The target is an EthD family reductase from Spongiibacter: MIKVSISYFRSDDGCFDHDYYLSTHIPMVKEVLGDVCVRCEIDKGMFGAKSEQQAEVVAAVQLYVTSVDDFNEKFSVAQKAIIRDIKNYTNIMPSMQFSEVVSL

The starting binder is a nanobody, numbered sequentially along its chain: QVQLQESGGGLVQAGGSLRLSCAASGGTIYTYDMAWFRQAPGKAREFAAGIYPRNFFTDYEDSVKGRFTISRDNAKNTMYLQMNSLKPEDTAVYYCAARNTNEILEDFRESDFAYWGKGTQVTVSS

In silico complex, binder last:
């Protein structure tokens, strides 16, 4: 199982519209991926290791996908539209990583 | 101010491979939009490949897609262009370029790039 992690890190001037991300952007991404996306987890940052500390990650999504190649095939067709939509919910450039899920 | 220096160009036979390097100093390239542009003899400089900050997406000009791979090594502050299945029409001077913008831009337009290397020659013979 391959996991795609997309994270938005807190910055001094960073802002993030969680409602738009959840209701508009992520649904668009899931439609692009179709059956390639097996599971999707969307995170809203709460706080750091202690509740008085700000979360370092403001928002994140974990996309569980069938393969790296399957993800790239679907995503490459829509990449420009996805990037263009980012400015509708944030000024934070996302960080993206592929991981192999090594289950217990 | 970021300073960029390309290396790895040379003469190669058609079907061969080269890896170009772009070493950066005076700034950390992890947060920059980085790109390779190329200029064939008698032609305008054109986009070849681009990479967004923070390991976000890459983009490629159609004629190099599937043959070229852009990448970045943050520990060495260096960007790479792996060029496979080279063709005579890939013959050009290759330039690395950087832009540091507060805007999220969907295209790698030459006019948006402020920092440029001096270029490295790639020659592909038949």
């Amino acid at each position: 199982m391959i996991k795609v992690s997309i994270s938005y890190f807190r910055s001094d001037d960073g802002c993030f519209d969680h409602d738009y991300y959840l209701s508009t952007h992520i649904p668009m991404v899931k439609e692009v991926l179709g059956d390639v996306c097996v599971r999707c987890e969307i995170d809203k940052g709460m706080f750091g290791a202690k509740s008085e500390q700000q979360a370092e990650v403001v928002a994140a999504v974990q996309l569980y996908v069938t393969s790296v190649d399957d993800f790239n095939e679907k995503f490459s067709v829509a990449q420009k539209a996805i990037i263009r939509d980012i400015k509708n919910y944030t000024n934070i450039m996302p960080s993206m990583q592929f991981s192999e899920v090594v289950s217990l | 101010q970021v300073q960029l220096q390309e290396s790895g160009g040379g003469l190669v036979q058609a079907g061969g491979s080269l890896r170009l390097s772009c070493a950066a100093s005076g700034g950390t390239i992890y947060t920059y939009d980085m790109a390779w542009f190329r200029q064939a003899p008698g032609k305008a400089r054109e986009f070849a490949a681009g990479i967004y900050p923070r390991n976000f997406f890459t983009d490629y000009e159609d004629s190099v897609k599937g043959r070229f791979t852009i990448s970045r090594d943050n520990a060495k502050n260096t960007m790479y262009l792996q060029m496979n299945s080279l063709k005579p029409e890939d013959t050009a001077v290759y330039y690395c370029a950087a832009r540091n913008t507060n805007e999220i831009l969907e295209d790698f337009r030459e006019s948006d790039f402020a920092y440029w290397g001096k270029g490295t020659q790639v020659t592909v013979s038949s």

The site on the target combines a helical face (Phe75 to Lys87) with a loop and strand (Asn91 to Met96). The binder's CDR2 lays Tyr52, Phe56 and Phe57 on a largely hydrophobic patch around target Ile83, while Ile104 reaches in from CDR3. Binder Asp59, Glu106 and Asp107 form salt bridges with the target's basic cluster of Lys80, Arg84 and Lys87. All structures and binding effects described here are computed, not measured. Each trial modifies the working design, the best so far, and is compared with it.

The first trial is R54N/F57A, both in CDR2. Binder Arg54 lies against target Ser95, and Phe57 covers target Phe75, Gln79, Ile82 and Ile83. The pair is predicted to be very harmful, and the variant has no reliable placement. Shortening both side chains may remove too much contact in this setting.

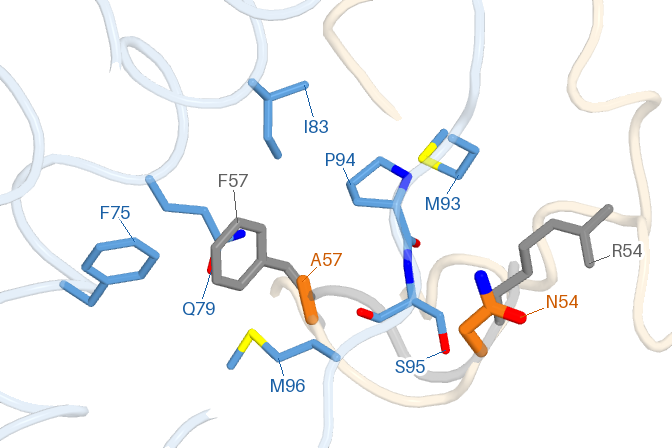
R54N/F57A is overlaid on the working design's pose near target Phe75, Ile83 and Ser95, with old side chains gray, new ones orange and target residues blue. Dashes in these pictures mark polar contacts in a single prediction; the description keeps to bonds found in a majority of the models.

Trial 2, R54P/I104F, replaces Arg54 together with the isoleucine that rests on target Ile86, Asn91 and Met93. It ranks far worse, with no dependable pose. Proline could strain the CDR2 backbone, or the phenyl ring could crowd a space suited to a branched chain.

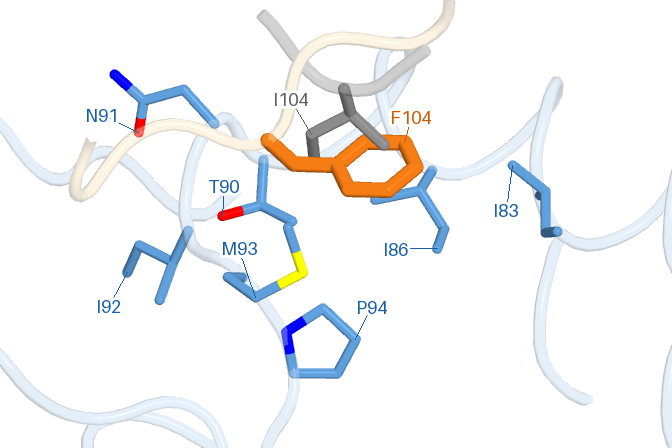
I104F is shown near target Ile86, Asn91 and Met93.

R54E/F56M/L105F follows. Besides Arg54, it changes Phe56, which sits on target Ile86, Pro94 and Met96, and Leu105, which grazes target Ile83. The variant underperforms badly in silico, and its position is uncertain. Flexible methionine may be a poor stand-in for a flat ring, though the charge reversal or the added bulk could also be responsible.

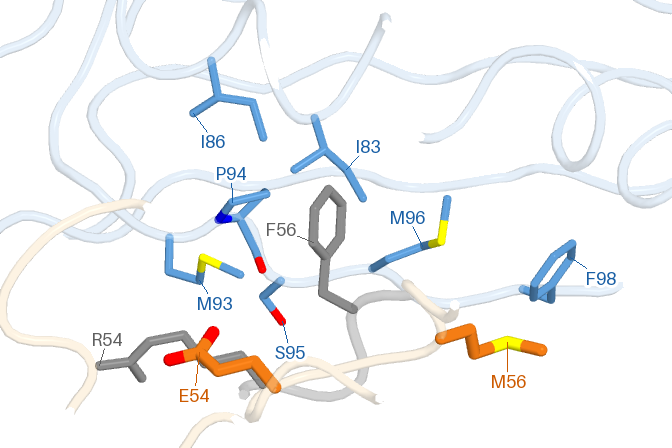
R54E/F56M is shown beside target Ile86, Pro94, Ser95 and Met96.

In trial 4, Y52W/R99D, the tyrosine leans on target Ile83, while the CDR3 arginine has no lasting contact with the target. The pair is predicted to be harmless, with no real gain, and is not kept. Trp52 reaches target Met93 as well as Ile83, but binder Phe56 loses target Ile86, so the changes may cancel. Asp99 stays out of contact.

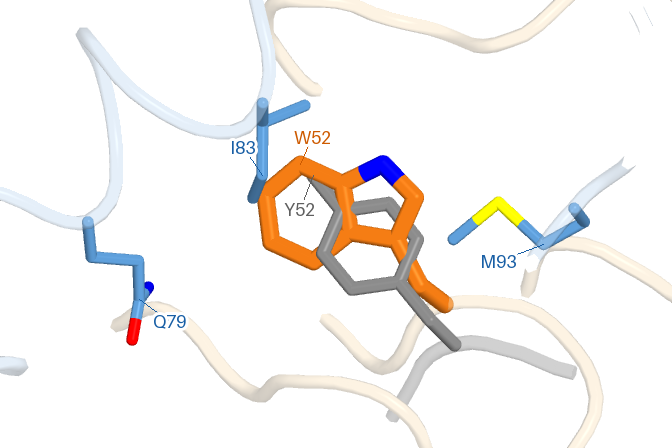
Y52W is shown with target Gln79, Ile83 and Met93.

Trial 5 is N55L/F57D/D59S. Binder Asn55 only brushes target Met96, Phe57 lies on the helical face, and Asp59 pairs with target Lys80. The variant is predicted to bind much more weakly and finds no convincing pose. It places a carboxylate where a ring met nonpolar side chains and also removes a salt bridge, either of which could be costly.

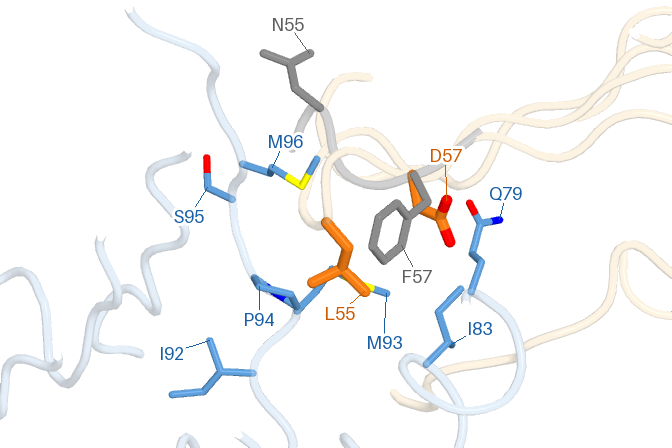
N55L/F57D is overlaid on the working design's pose near target Gln79, Ile83 and Met96.

D59R/L105H/E106T alters Lys80's partner Asp59, the peripheral Leu105, and Glu106. That glutamate bridges to target Arg84 and Lys87 and has a backbone hydrogen bond with Lys80. This trial ranks far worse, with no trustworthy placement. Removing two acids and adding an arginine probably spoils the charge match with the basic cluster.

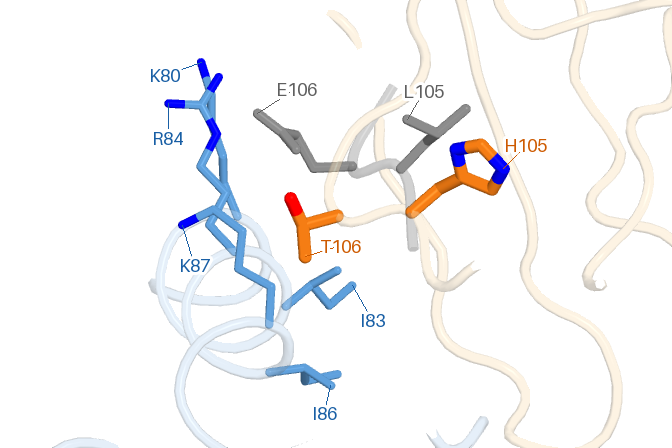
L105H/E106T is shown facing target Lys80, Ile83, Arg84 and Lys87.

Trial 7, Y52D/R54G/F57L, changes the CDR2 residues that meet target Ile83, Ser95 and the surface around Phe75. It is predicted to bind far worse, and no clear arrangement emerges. Aspartate is an unlikely partner for Ile83, and glycine may loosen the loop, but these effects cannot be separated from that of the leucine.

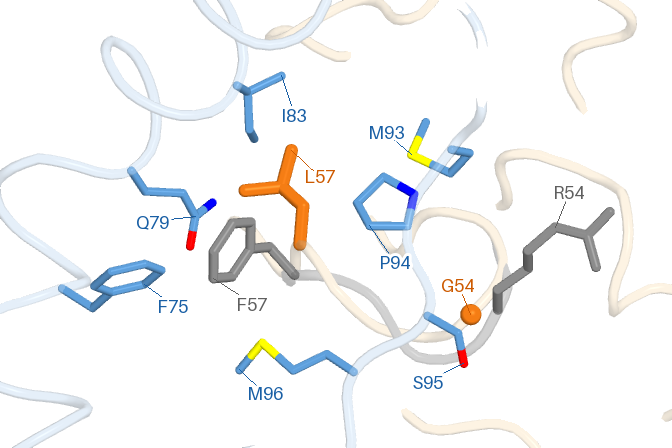
R54G/F57L is overlaid on the working design's pose beside target Phe75, Ile83 and Ser95.

Y52S/D59W exchanges the ring on target Ile83 for a small polar group, and the acid at target Lys80 for a large ring. The combination is predicted to be very harmful, leaving the pose in doubt. Serine presumably covers little of the isoleucine, and tryptophan cannot form a salt bridge.

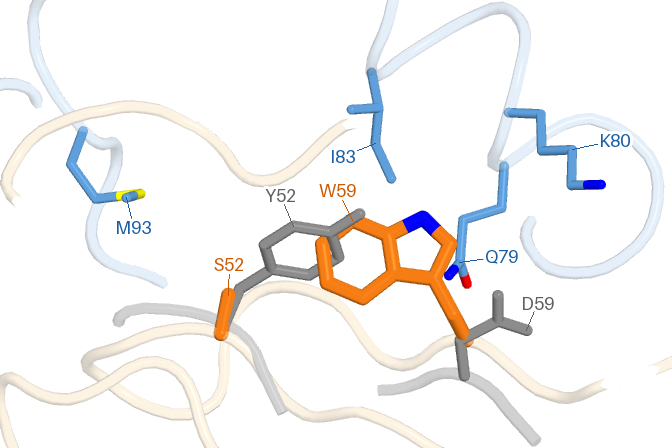
Y52S/D59W is shown with target Lys80, Ile83 and Met93.

Trial 9 is Y30F/Y52I/R54Y. Tyr30, in CDR1, skims target Ser95 alongside Arg54, while Tyr52 contacts target Ile83. The variant ranks much worse and cannot be placed with confidence. Like the aspartate and serine variants, it lacks a ring at position 52, suggesting that hydrophobicity alone may not suffice there.

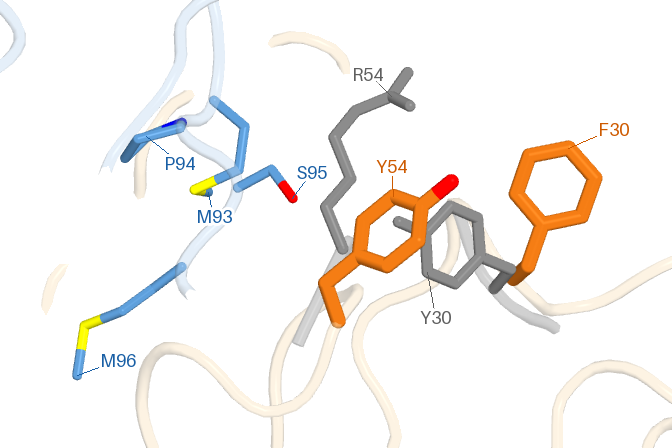
Y30F/R54Y is overlaid on the working design's pose near target Pro94, Ser95 and Met96.

R54N/F57I returns to the arginine at target Ser95 and the phenylalanine on the helical face. It underperforms by a wide margin in silico, with no settled pose. Branched isoleucine may fit poorly where the flat ring lay, although its effect is not isolated.

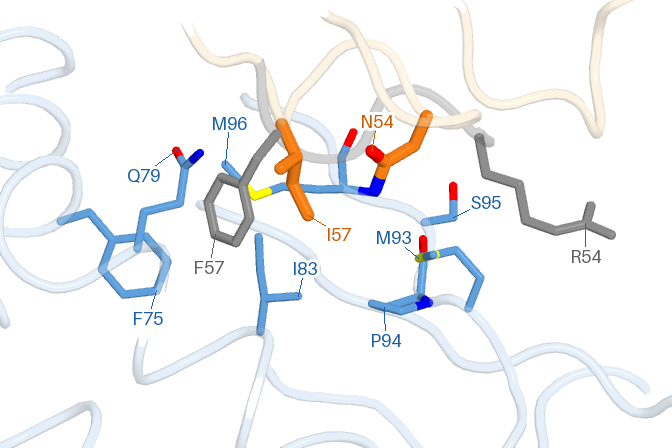
R54N/F57I is overlaid on the working design's pose near target Phe75, Ile83 and Ser95.

Trial 11, R54N/N55S, shortens the neighbors that touch target Ser95 and, lightly, Met96. It is predicted to bind more tightly and becomes the working design. Asn54 rests on target Met93 and hydrogen-bonds to the backbone of Pro94, while Ser55 makes no persistent contact. Binder Phe56 trades target Ile86 and Pro94 for Phe71 and Phe75, and Phe57 picks up Ile86. A short amide seems well suited to this exposed backbone, though the serine may share the credit. Asn54 also appeared in two heavy losses, so its company evidently matters.

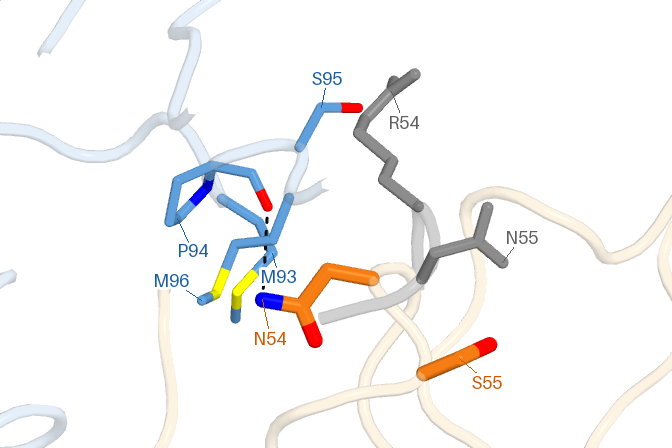
R54N/N55S is shown beside target Met93, Pro94, Ser95 and Met96.

Y30N/F57A is tried on this new background. Binder Tyr30 now has no regular partner, whereas Phe57 spans target Phe75, Gln79, Ile82, Ile83, Ile86, Met93 and Pro94. The variant is predicted to bind far worse, and its placement is unreliable. The other residues may be unable to make up for the missing ring in this combination.

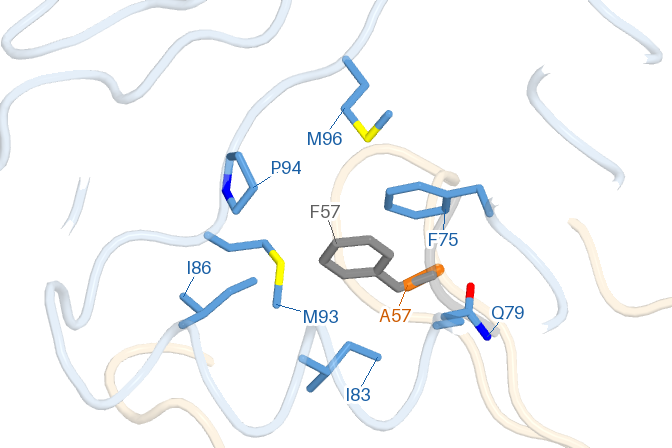
F57A is overlaid on the working design's pose among target Phe75, Ile83, Ile86 and Met93.

Trial 13, Y52W/F57A, trims the same broadly engaged phenylalanine and enlarges Tyr52, which now touches target Ile83 and Met93. It ranks far worse and yields no credible pose. Extra bulk at position 52 apparently does not replace the neighboring ring.

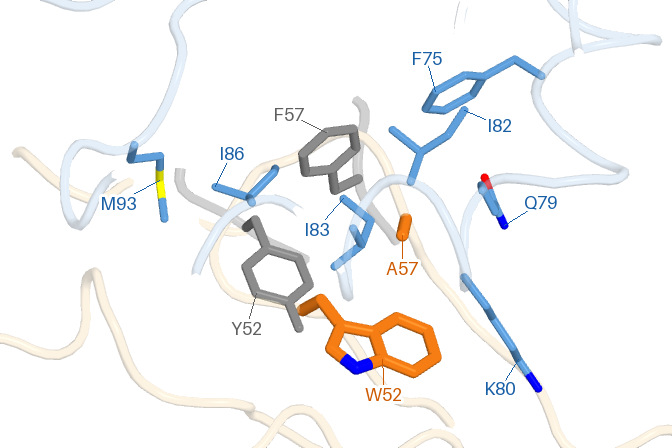
Y52W/F57A is shown with target Phe75, Ile83 and Met93.

D33A/Y52W pairs that enlargement with a substitution at CDR1 Asp33, which makes no sustained target contact. The trial is predicted to be harmful. Ala33 also stays clear of the target, and Trp52 adds target Ile86, but the binder shifts. Its Phe56 loses target Phe71, and its Phe57 gives up target Phe75 and Ile86 while gaining Lys80. The larger ring may gain contact at its neighbors' expense.

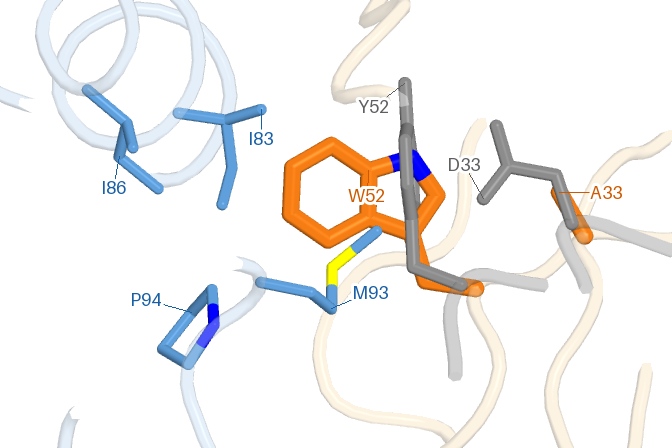
D33A/Y52W is shown with target Ile83, Ile86 and Met93.

Trial 15 is Y52W/F57A/N102K. It changes both rings over target Ile83 and Met93, plus a CDR3 asparagine that just reaches target Asn91. The variant is predicted to bind much more weakly, with no dependable pose. The lysine evidently does not rescue the Y52W/F57A pair.

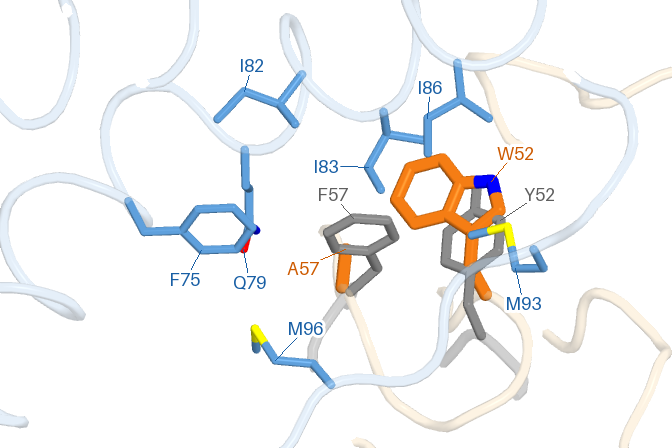
Y52W/F57A is shown near target Phe75, Ile83, Ile86 and Met93.

D33A/F57A/N102K combines substitutions at the noncontacting Asp33, the broadly packed Phe57, and Asn102 at the edge of target Asn91. It far outperforms the working design in silico and replaces it. Lys102 forms a salt bridge with target Asp13, Ala57 only skims target Phe75, Gln79 and Ile83, and Ala33 remains out of contact. Binder Asn54 adds a hydrogen bond to the backbone of target Met93 and a contact with Ser95. Binder Phe56 leaves target Phe71 and gains Ile83.

The new ion pair and the resettled CDR2 may outweigh the lost ring, but no single substitution can take the credit. The preceding trial differs only in having Asp33 and Trp52, so Ala33, Tyr52 or both appear necessary in this combination. The contacts do not explain what Ala33 might contribute.

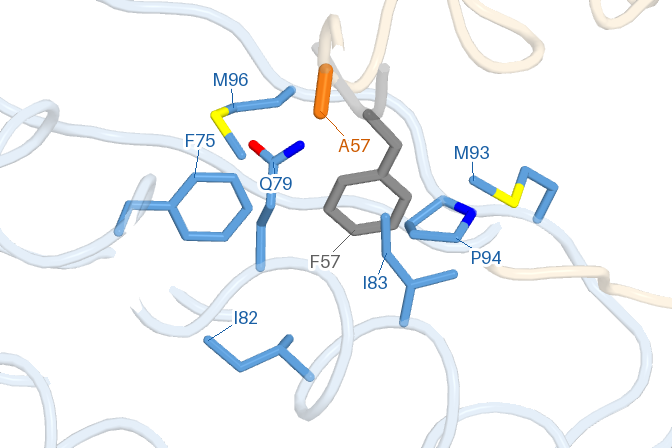
F57A is shown with target Phe75, Gln79 and Ile83.

The best design overall carries D33A/R54N/N55S/F57A/N102K. It has a confidently modelled interface and is predicted to bind far better than the starting nanobody: QVQLQESGGGLVQAGGSLRLSCAASGGTIYTYAMAWFRQAPGKAREFAAGIYPNSFATDYEDSVKGRFTISRDNAKNTMYLQMNSLKPEDTAVYYCAARNTKEILEDFRESDFAYWGKGTQVTVSS

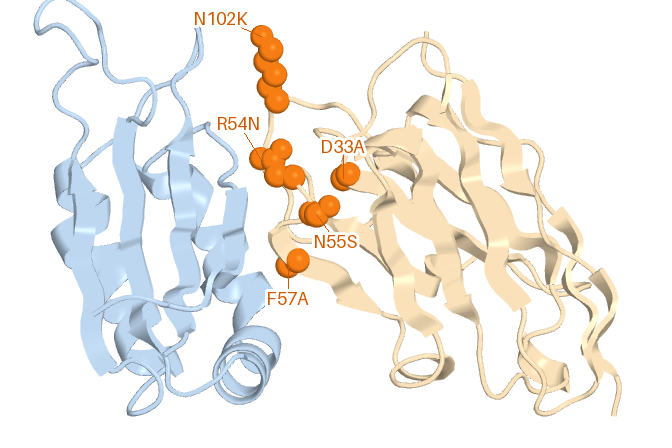
The whole complex is shown with the target pale blue, the binder pale orange and side chains that differ from the start as orange spheres.

For this target, the predictions favor a hydrophobic center flanked by matched charges. Binder Tyr52 and Phe56 supply rings over target Ile83 and Met93, with Phe56 extending to Phe75, Pro94 and Met96. Binder Pro53 and Ile104 add nonpolar contact around Met93. A short amide at binder position 54 suits the backbone of target Met93 and Pro94, and the backbone of binder Thr58 hydrogen-bonds to target Gln79. Acids at binder positions 59, 106 and 107 answer target Lys80, Arg84 and Lys87, while a lysine at 102 reaches target Asp13.

The predictions disfavor combinations that remove the ring at 52 or 56, enlarge Ile104, or sacrifice the acids at 59 or 106, although none of these changes is tested alone. Tryptophan at 52 never comes with a gain. Position 57 depends on context: alanine is favored there only alongside Ala33, Tyr52 and Lys102, and every other variant lacking Phe57 ranks far worse.